The target is a DUF4258 domain-containing protein from Erysipelotrichales.

Target sequence: MDLTSKVKEIRKFAKFGLVQFSKHCHERGLERGLSQLMILDMLTDNNNTIAQYKEHYKGANHPSYVILAKCHQNKKYYHIVIYEEVSALGGRKFSVSTVYQPSQNYFSHNGRYLKKKKDRLTTAHH

Starting nanobody, numbered sequentially along the chain: QVQLQESGGGLVQAGGSLRLSCAASGNTSNLWVMGWYRQAPGKERELVASIGYSGNKDYADSVKGRFTISRDNAKNTVYLQMNSLKPEDTAVYYCAAKVVPGLGGGFFFFGLSQYWGQGTQVTVSS

Structure prediction before any mutation:
């Protein structure tokens, strides 16, 4: 999987508003002070990286990605979980499942790199 | 249901300046991109300048260095400062807005809805 090409593709789709948001993602974002425009804006940042890739999302054969992005408004880093579907006509659709601040237990460098198991925290706090 | 109202057009001599304004009203919570297009008689409508939610700007090559786009998200207004005007800039200038459709449930069509103003005439005389 070429994750550099994938992050560029996701950024392009976000620039054209071609990203779906779930009701759950919307409600969770509001609880954290994030509007959908803020989340969409974060997805367009040239500095985004993919912190994690999974071939299956919740048991379905839908690739999913954890995007590391910085919010321009509050300067915080977020993980944006996005999954990919291909329509019957071969078109791609990206859907944001959830947005949260990166786990310090599992990731280093503001959420950029997954820690090795031996370096992970046994108990995470705020 | 976004309404766009342009102002600031008129007649100006070559080398002069004009400032166009476009105020958006109605359902303005999801204004993703705002910008200006122009159409001279017998020509296709062309992009002049656009500005995204985070302030990222794009200009047609023919206006770079002479025109400046800016945006006030609190007022839902976009501005086009037009300096060093040339007769070739004579056209009807249209404000445009691209809007992310509002959220419905967990699944709905994504993309951008585009809205247009009625246009304002800019005439640059020799």
């Amino acid at each position: 999987m070429d994750l550099t090409s994938k992050v560029k593709e996701i950024r392009k789709f976000a620039k054209f508003g071609l990203v779906q948001f779930s009701k759950h993602c919307h409600e969770r974002g509001l609880e954290r002070g994030l509007s959908q425009l803020m989340i969409l804006d974060m997805l367009t940042d040239n500095n985004n990286t993919i912190a994690q890739y999974k071939e299956h999302y919740k048991g379905a054969n839908h690739p999913s990605y954890v995007i590391l992005a910085k919010c321009h408004q509050n300067k915080k880093y977020y993980h944006i979980v996005i999954y990919e579907e291909v329509s019957a006509l071969g078109g791609r659709k990206f859907s944001v499942s959830t947005v949260y601040q990166p786990s310090q237990n599992y990731f280093s460098h503001n959420g950029r790199y997954l820690k090795k198991k031996k370096d992970r925290l046994t108990t995470a706090h705020h | 249901q976004v309404q766009l109202q342009e102002s600031g057009g008129g007649l100006v001599q070559a080398g002069g300046s004009l400032r166009l304004s476009c105020a958006a009203s109605g359902n303005t919570s999801n204004l993703w991109v705002m910008g200006w297009y122009r159409q001279a008689p017998g020509k296709e409508r062309e992009l002049v300048a656009s500005i995204g939610y985070s302030g990222n700007k794009d200009y047609a090559d023919s206006v770079k260095g002479r025109f400046t786009i800016s945006r006030d998200n609190a007022k839902n207004t976009v501005y086009l400062q037009m300096n060093s005007l040339k007769p070739e800039d004579t056209a009807v200038y249209y404000c445009a807005a691209k809007v992310v459709p509002g959220l419905g449930g967990g699944f709905f069509f994504f993309g951008l809805s585009q809205y247009w103003g009625q246009g304002t005439q800019v005439t640059v005389s020799s």

Every structure and binding outcome here comes from computational prediction, not measurement.

## Mutant 1: W32A, S54N, F108M

Together, W32A, S54N and F108M are predicted to bind more loosely than the template, which is initially the starting nanobody. In the template, W32 in CDR1 lies against the target's helical L37, L40 and T44, S54 in CDR2 hydrogen-bonds to target D41, and F108 in CDR3 grazes target Q20 and F21. Alanine removes much hydrophobic surface, but the mutant cannot be placed reliably and no single replacement can be blamed.

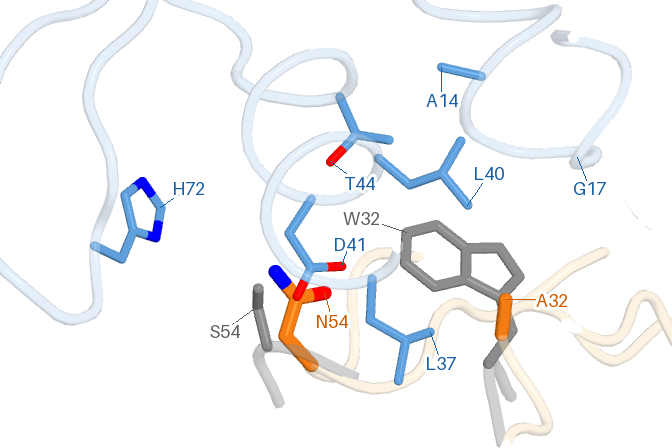
W32A and S54N near target L37, L40, D41 and T44, with old side chains gray, new ones orange and target residues blue. Here and below, any dashes link polar atoms that lie close in one sampled model; the description keeps to bonds found in a majority of the models.

## Mutant 2: S54Y, G111N

If the template receives S54Y and G111N, it is expected to bind less strongly. Tyrosine puts a large ring where serine's hydroxyl meets target D41, while asparagine adds a side chain where CDR3 skims target G17. Either could crowd the interface, though the modelled complex is too uncertain to tell.

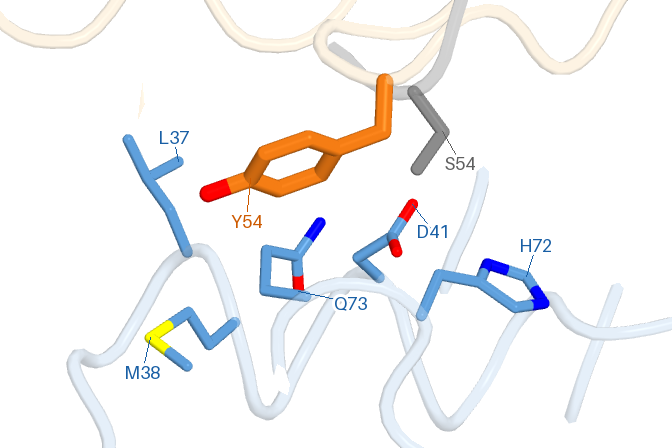
S54Y near target L37, M38 and D41.

## Mutant 3: S54E, G105P

With S54E and G105P applied, predicted binding is reduced. Glutamate would bring a negative charge toward target D41 in place of a hydrogen-bond donor. G105 has no persistent target contact, but proline could restrict the shape of CDR3. No dependable structure emerges to test either idea.

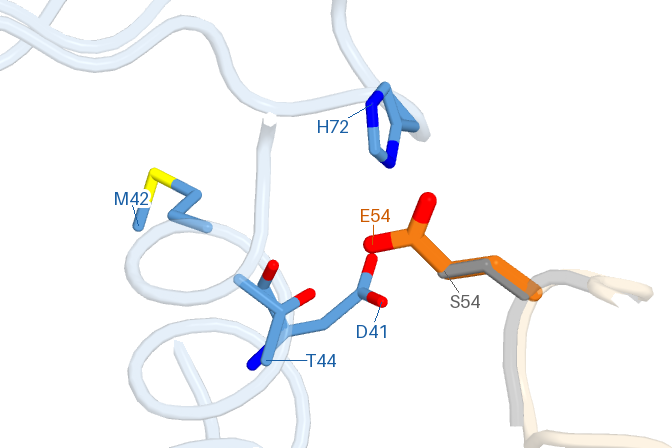
S54E, laid onto the template's pose, near target D41, M42 and T44.

## Mutant 4: L31Q, S54Q, F110V

Against the template, the L31Q, S54Q, F110V mutant is predicted to bind more weakly. L31 only brushes target L37, whereas F110 covers the target strand at V19, Q20 and F21. Valine offers that strand less surface, and glutamine may be too long to reproduce serine's bond to target D41. The mutant's placement is unresolved, so both explanations are tentative.

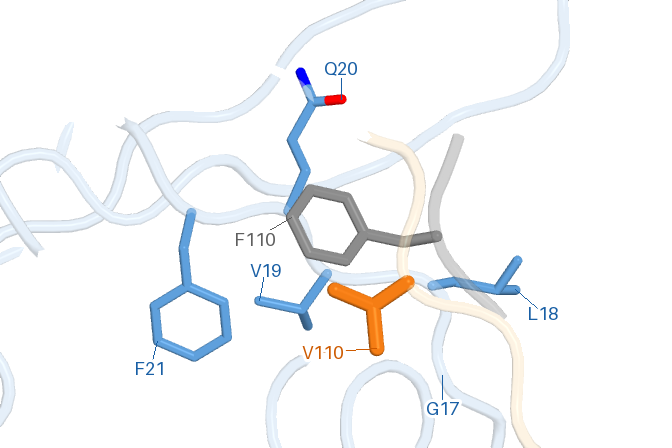
F110V beside target residues G17 through F21.

## Mutant 5: G105E

The G105E form is predicted to grip the target about as tightly as the template, and is not adopted. Neither glycine nor glutamate holds a lasting contact, which probably explains why the charge is tolerated. Binder F110 loses contact with target V19 and F21 at no evident cost.

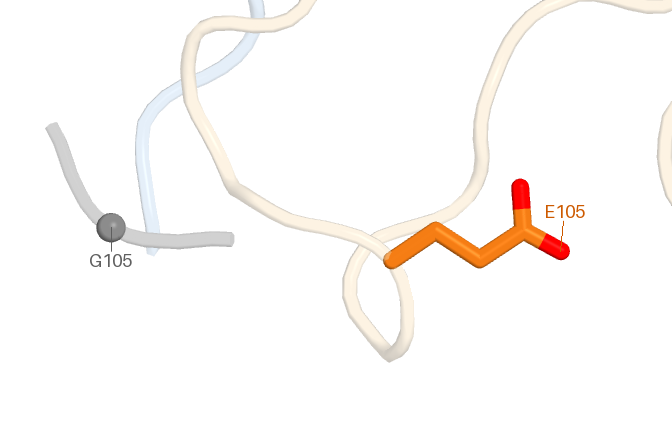
G105E, with the template laid onto the new pose and no target residue close enough to draw.

## Mutant 6: W32N, F107G, F110E

For W32N, F107G and F110E, the computed verdict is weaker binding. Aromatic rings leave the target's L37 and L40 patch, its Q20, and its V19 to F21 strand, respectively. Their polar or minimal successors would bury less nonpolar surface, a plausible cause, although no credible binding arrangement is found.

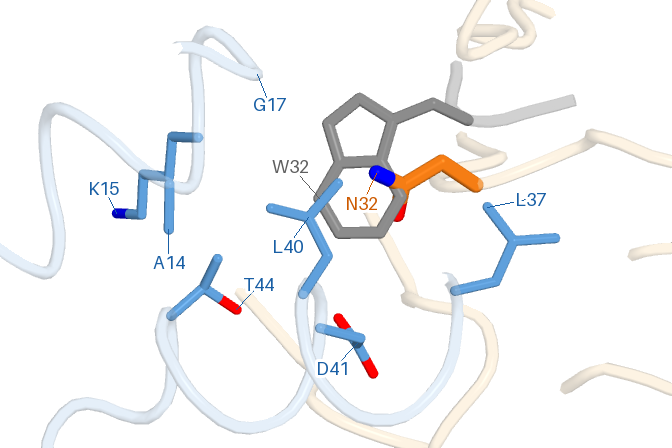
W32N near target L37, L40, D41 and T44.

## Mutant 7: N30I

N30I probably loosens binding, according to the prediction. N30 in CDR1 makes only glancing contact with target L37, yet isoleucine alone leaves the complex without a well-defined structure. The contacts do not explain this result.

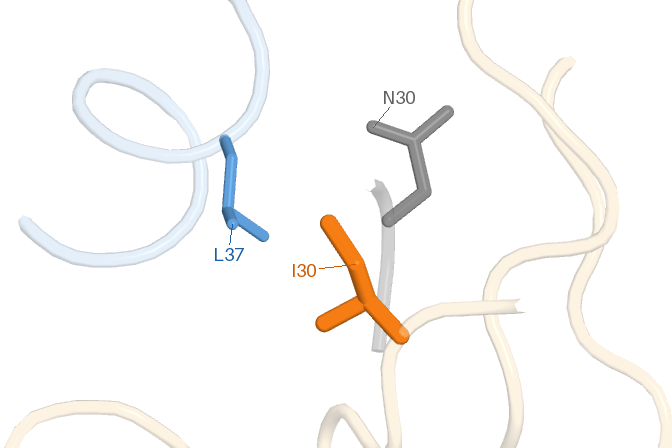
N30I beside target L37.

## Mutant 8: L31K, L103Y, F110Y

Given L31K, L103Y and F110Y, the binder is expected to hold the target less strongly. Lysine brings charge near target L37, tyrosine enlarges the CDR3 residue resting on target H26, and F110 gains a hydroxyl beside the target strand. With no trustworthy model of the complex, their effects cannot be separated, and the starting nanobody remains the template.

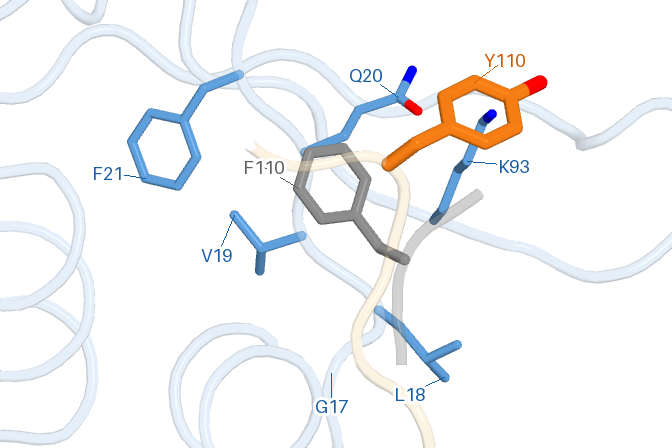
F110Y near target V19, Q20 and F21.

## Mutant 9: W32L

With W32L applied, predicted binding is enhanced, and this mutant becomes the template. Leucine keeps contact with target L37 and L40 but exchanges T44 for D41. CDR2 gains backbone hydrogen bonds, from Y53 to target Q73 and from S54 to target H72 and Q73. Meanwhile, V100 leaves target L37, and F110 leaves target V19 and F21. The smaller hydrophobic side chain may let CDR2 settle closer while still covering the helix.

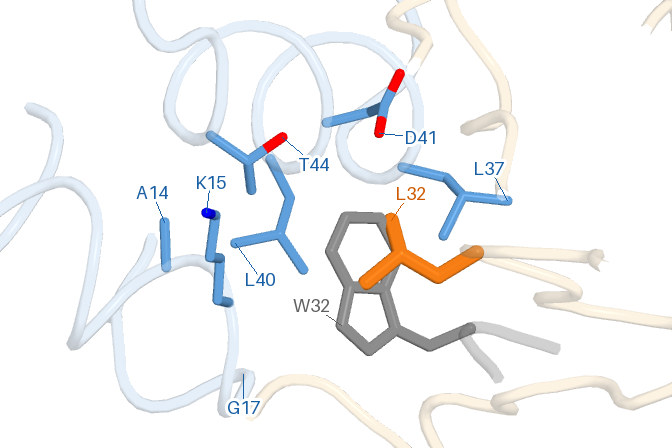
W32L against target L37, L40, D41 and T44.

## Mutant 10: F107I

The F107I mutant and the template are predicted to bind about equally, so F107 stays. Phenylalanine now only grazes target Q20. With isoleucine, the backbone hydrogen-bonds to that of target F21, and S54 reaches target M38. Added contacts evidently need not improve a prediction.

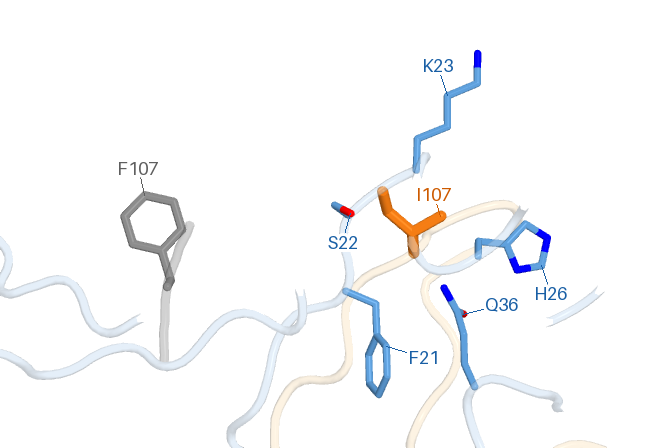
F107I, with the template laid onto the new pose, near target F21, K23, H26 and Q36.

## Mutant 11: N56H, F109V

The N56H, F109V form is predicted to grip more tightly and becomes the template. N56 in CDR2 hydrogen-bonds to target T44 and touches D45. Histidine retains both partners and adds bonds to the side chain and backbone of target D41, as suits a ring that can both donate and accept. Nearby, Y53 meets target D41, S54 meets target C71, and D58 hydrogen-bonds to target N46.

Position 109 skims target G17 and L18 before and after. The contacts therefore point to histidine, but neither replacement is tested alone.

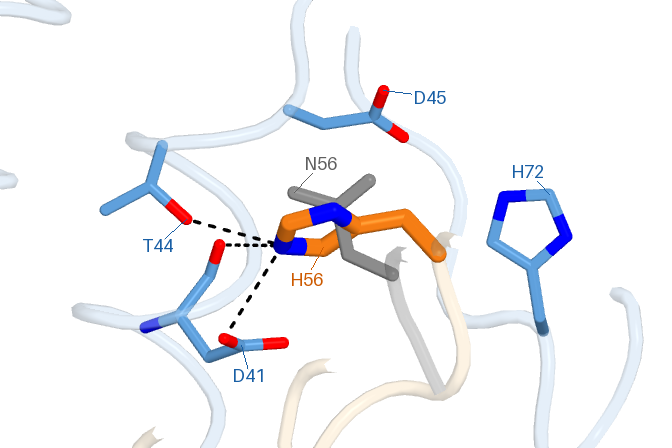
N56H near target D41, T44 and D45.

## Mutant 12: L32F, D58K, L112H

For L32F, D58K and L112H, the computed verdict is much weaker binding. Phenylalanine keeps leucine's helix contacts. Lysine, however, forfeits the bond to target N46 and approaches the like charge of target K15. Histidine at 112 in CDR3 keeps target F16 but loses G17. V100 gains target L40, while S54 loses target C71 and H56 its bond to the target D41 backbone. Charge repulsion is a likely contributor, though it is not isolated.

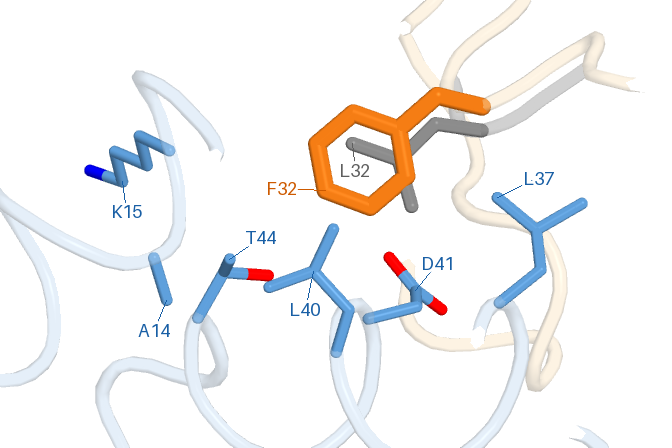
L32F near target L37, L40 and D41.

## Mutant 13: F108R

In the prediction, F108R is probably indistinguishable from the template, and it is not adopted. Phenylalanine now rests against target F21, whereas arginine only brushes target V19 and Q20. That aromatic contact appears dispensable.

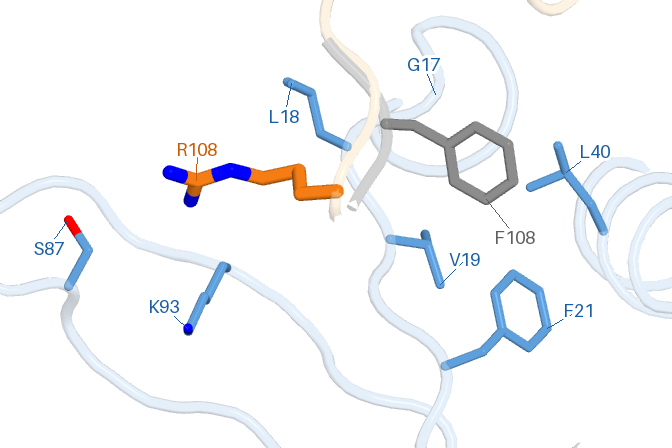
F108R near target L18, V19 and F21.

## Mutant 14: N30F, F110V

If the template takes N30F and F110V, it is expected to bind less strongly. Position 30 grazes target L37 with either side chain. F110, now against target L18, gives way to a valine touching target G17. Lost hydrophobic coverage may matter, but so may position 30, where isoleucine also lowered predicted binding.

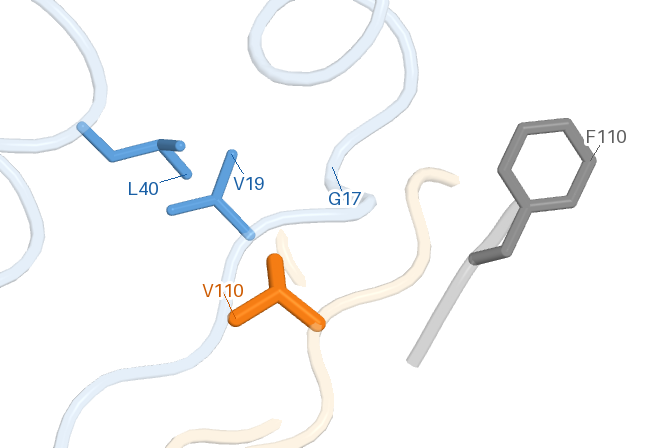
F110V, with the template laid onto the new pose, near target G17, V19 and L40.

## Mutant 15: S54K, G104N, L112W

With S54K, G104N and L112W applied, predicted binding is greatly reduced, and no convincing complex forms. In the template, S54 hydrogen-bonds to target D41, H72 and Q73 and touches C71. Lysine complements D41 in charge but may not fit this snug site. The other replacements add bulk where G104 skims target Q36 and L112 meets target F16 and G17, so the cause remains open.

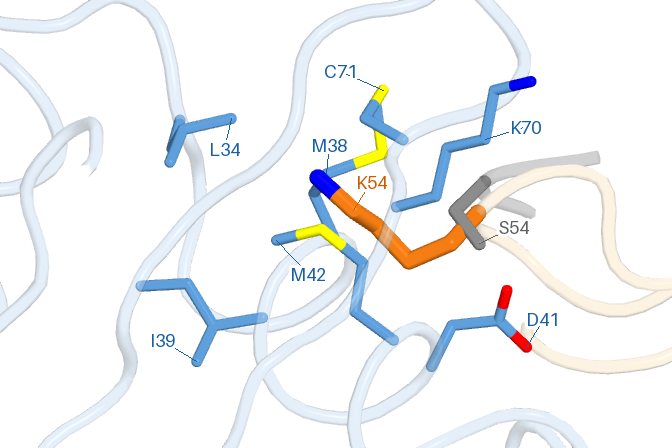
S54K, laid onto the template's pose, near target M38, D41, M42 and C71.

## Mutant 16: Y53I, F108R, L112M

Compared with the template, the Y53I, F108R, L112M mutant is predicted to bind more tightly, and all three replacements are kept. Isoleucine preserves tyrosine's contacts with target L37, M38 and D41, including the backbone hydrogen bond, so a compact aliphatic group seems sufficient. Position 108 moves from target F21 to Q20, and position 112 from target F16 and G17 to K15.

F107 now lies against target F21 and pairs with its backbone, V100 regains target L37, and S54 loses target C71. Since F108R alone was neutral, the gain presumably involves Y53I, L112M or the combination.

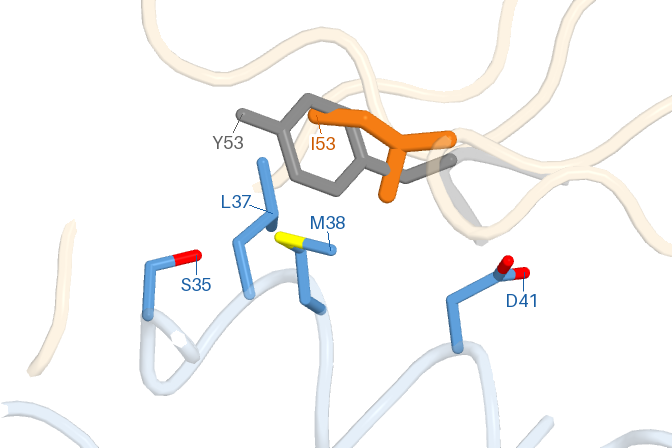
Y53I near target L37, M38 and D41.

## What the predictions favor

Mutant 16 is the best design overall, with predicted binding far stronger than at the start. It carries W32L, Y53I, N56H, F108R, F109V and L112M.

Final nanobody: QVQLQESGGGLVQAGGSLRLSCAASGNTSNLLVMGWYRQAPGKERELVASIGISGHKDYADSVKGRFTISRDNAKNTVYLQMNSLKPEDTAVYYCAAKVVPGLGGGFRVFGMSQYWGQGTQVTVSS

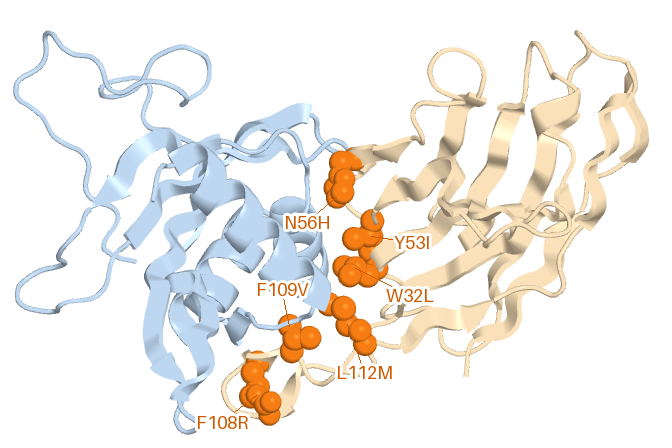
The final complex, with the target pale blue, the binder pale orange and side chains that differ from the start as orange spheres.

On the target helix bearing L37, M38 and L40, the predictions favor medium-sized aliphatic side chains, supplied by binder L32, I53 and V100. Leucine at 32 has the clearest support, being the only improvement made in isolation.

Around target D41, T44 and N46, they favor hydrogen-bonding side chains in CDR2: a small serine at 54, histidine at 56 and aspartate at 58. The S54 backbone also engages target H72 and Q73. Along the target strand, binder F107 and V109 pair through their backbones with F21 and V19 and add nonpolar contact, while position 108 accepts phenylalanine or arginine.

The predictions argue against isoleucine at binder position 30. More tentatively, because these replacements appear only in combinations, they disfavor larger residues at 54, alanine or asparagine at 32, loss of phenylalanine at 110, and a positive charge at 58 near target K15.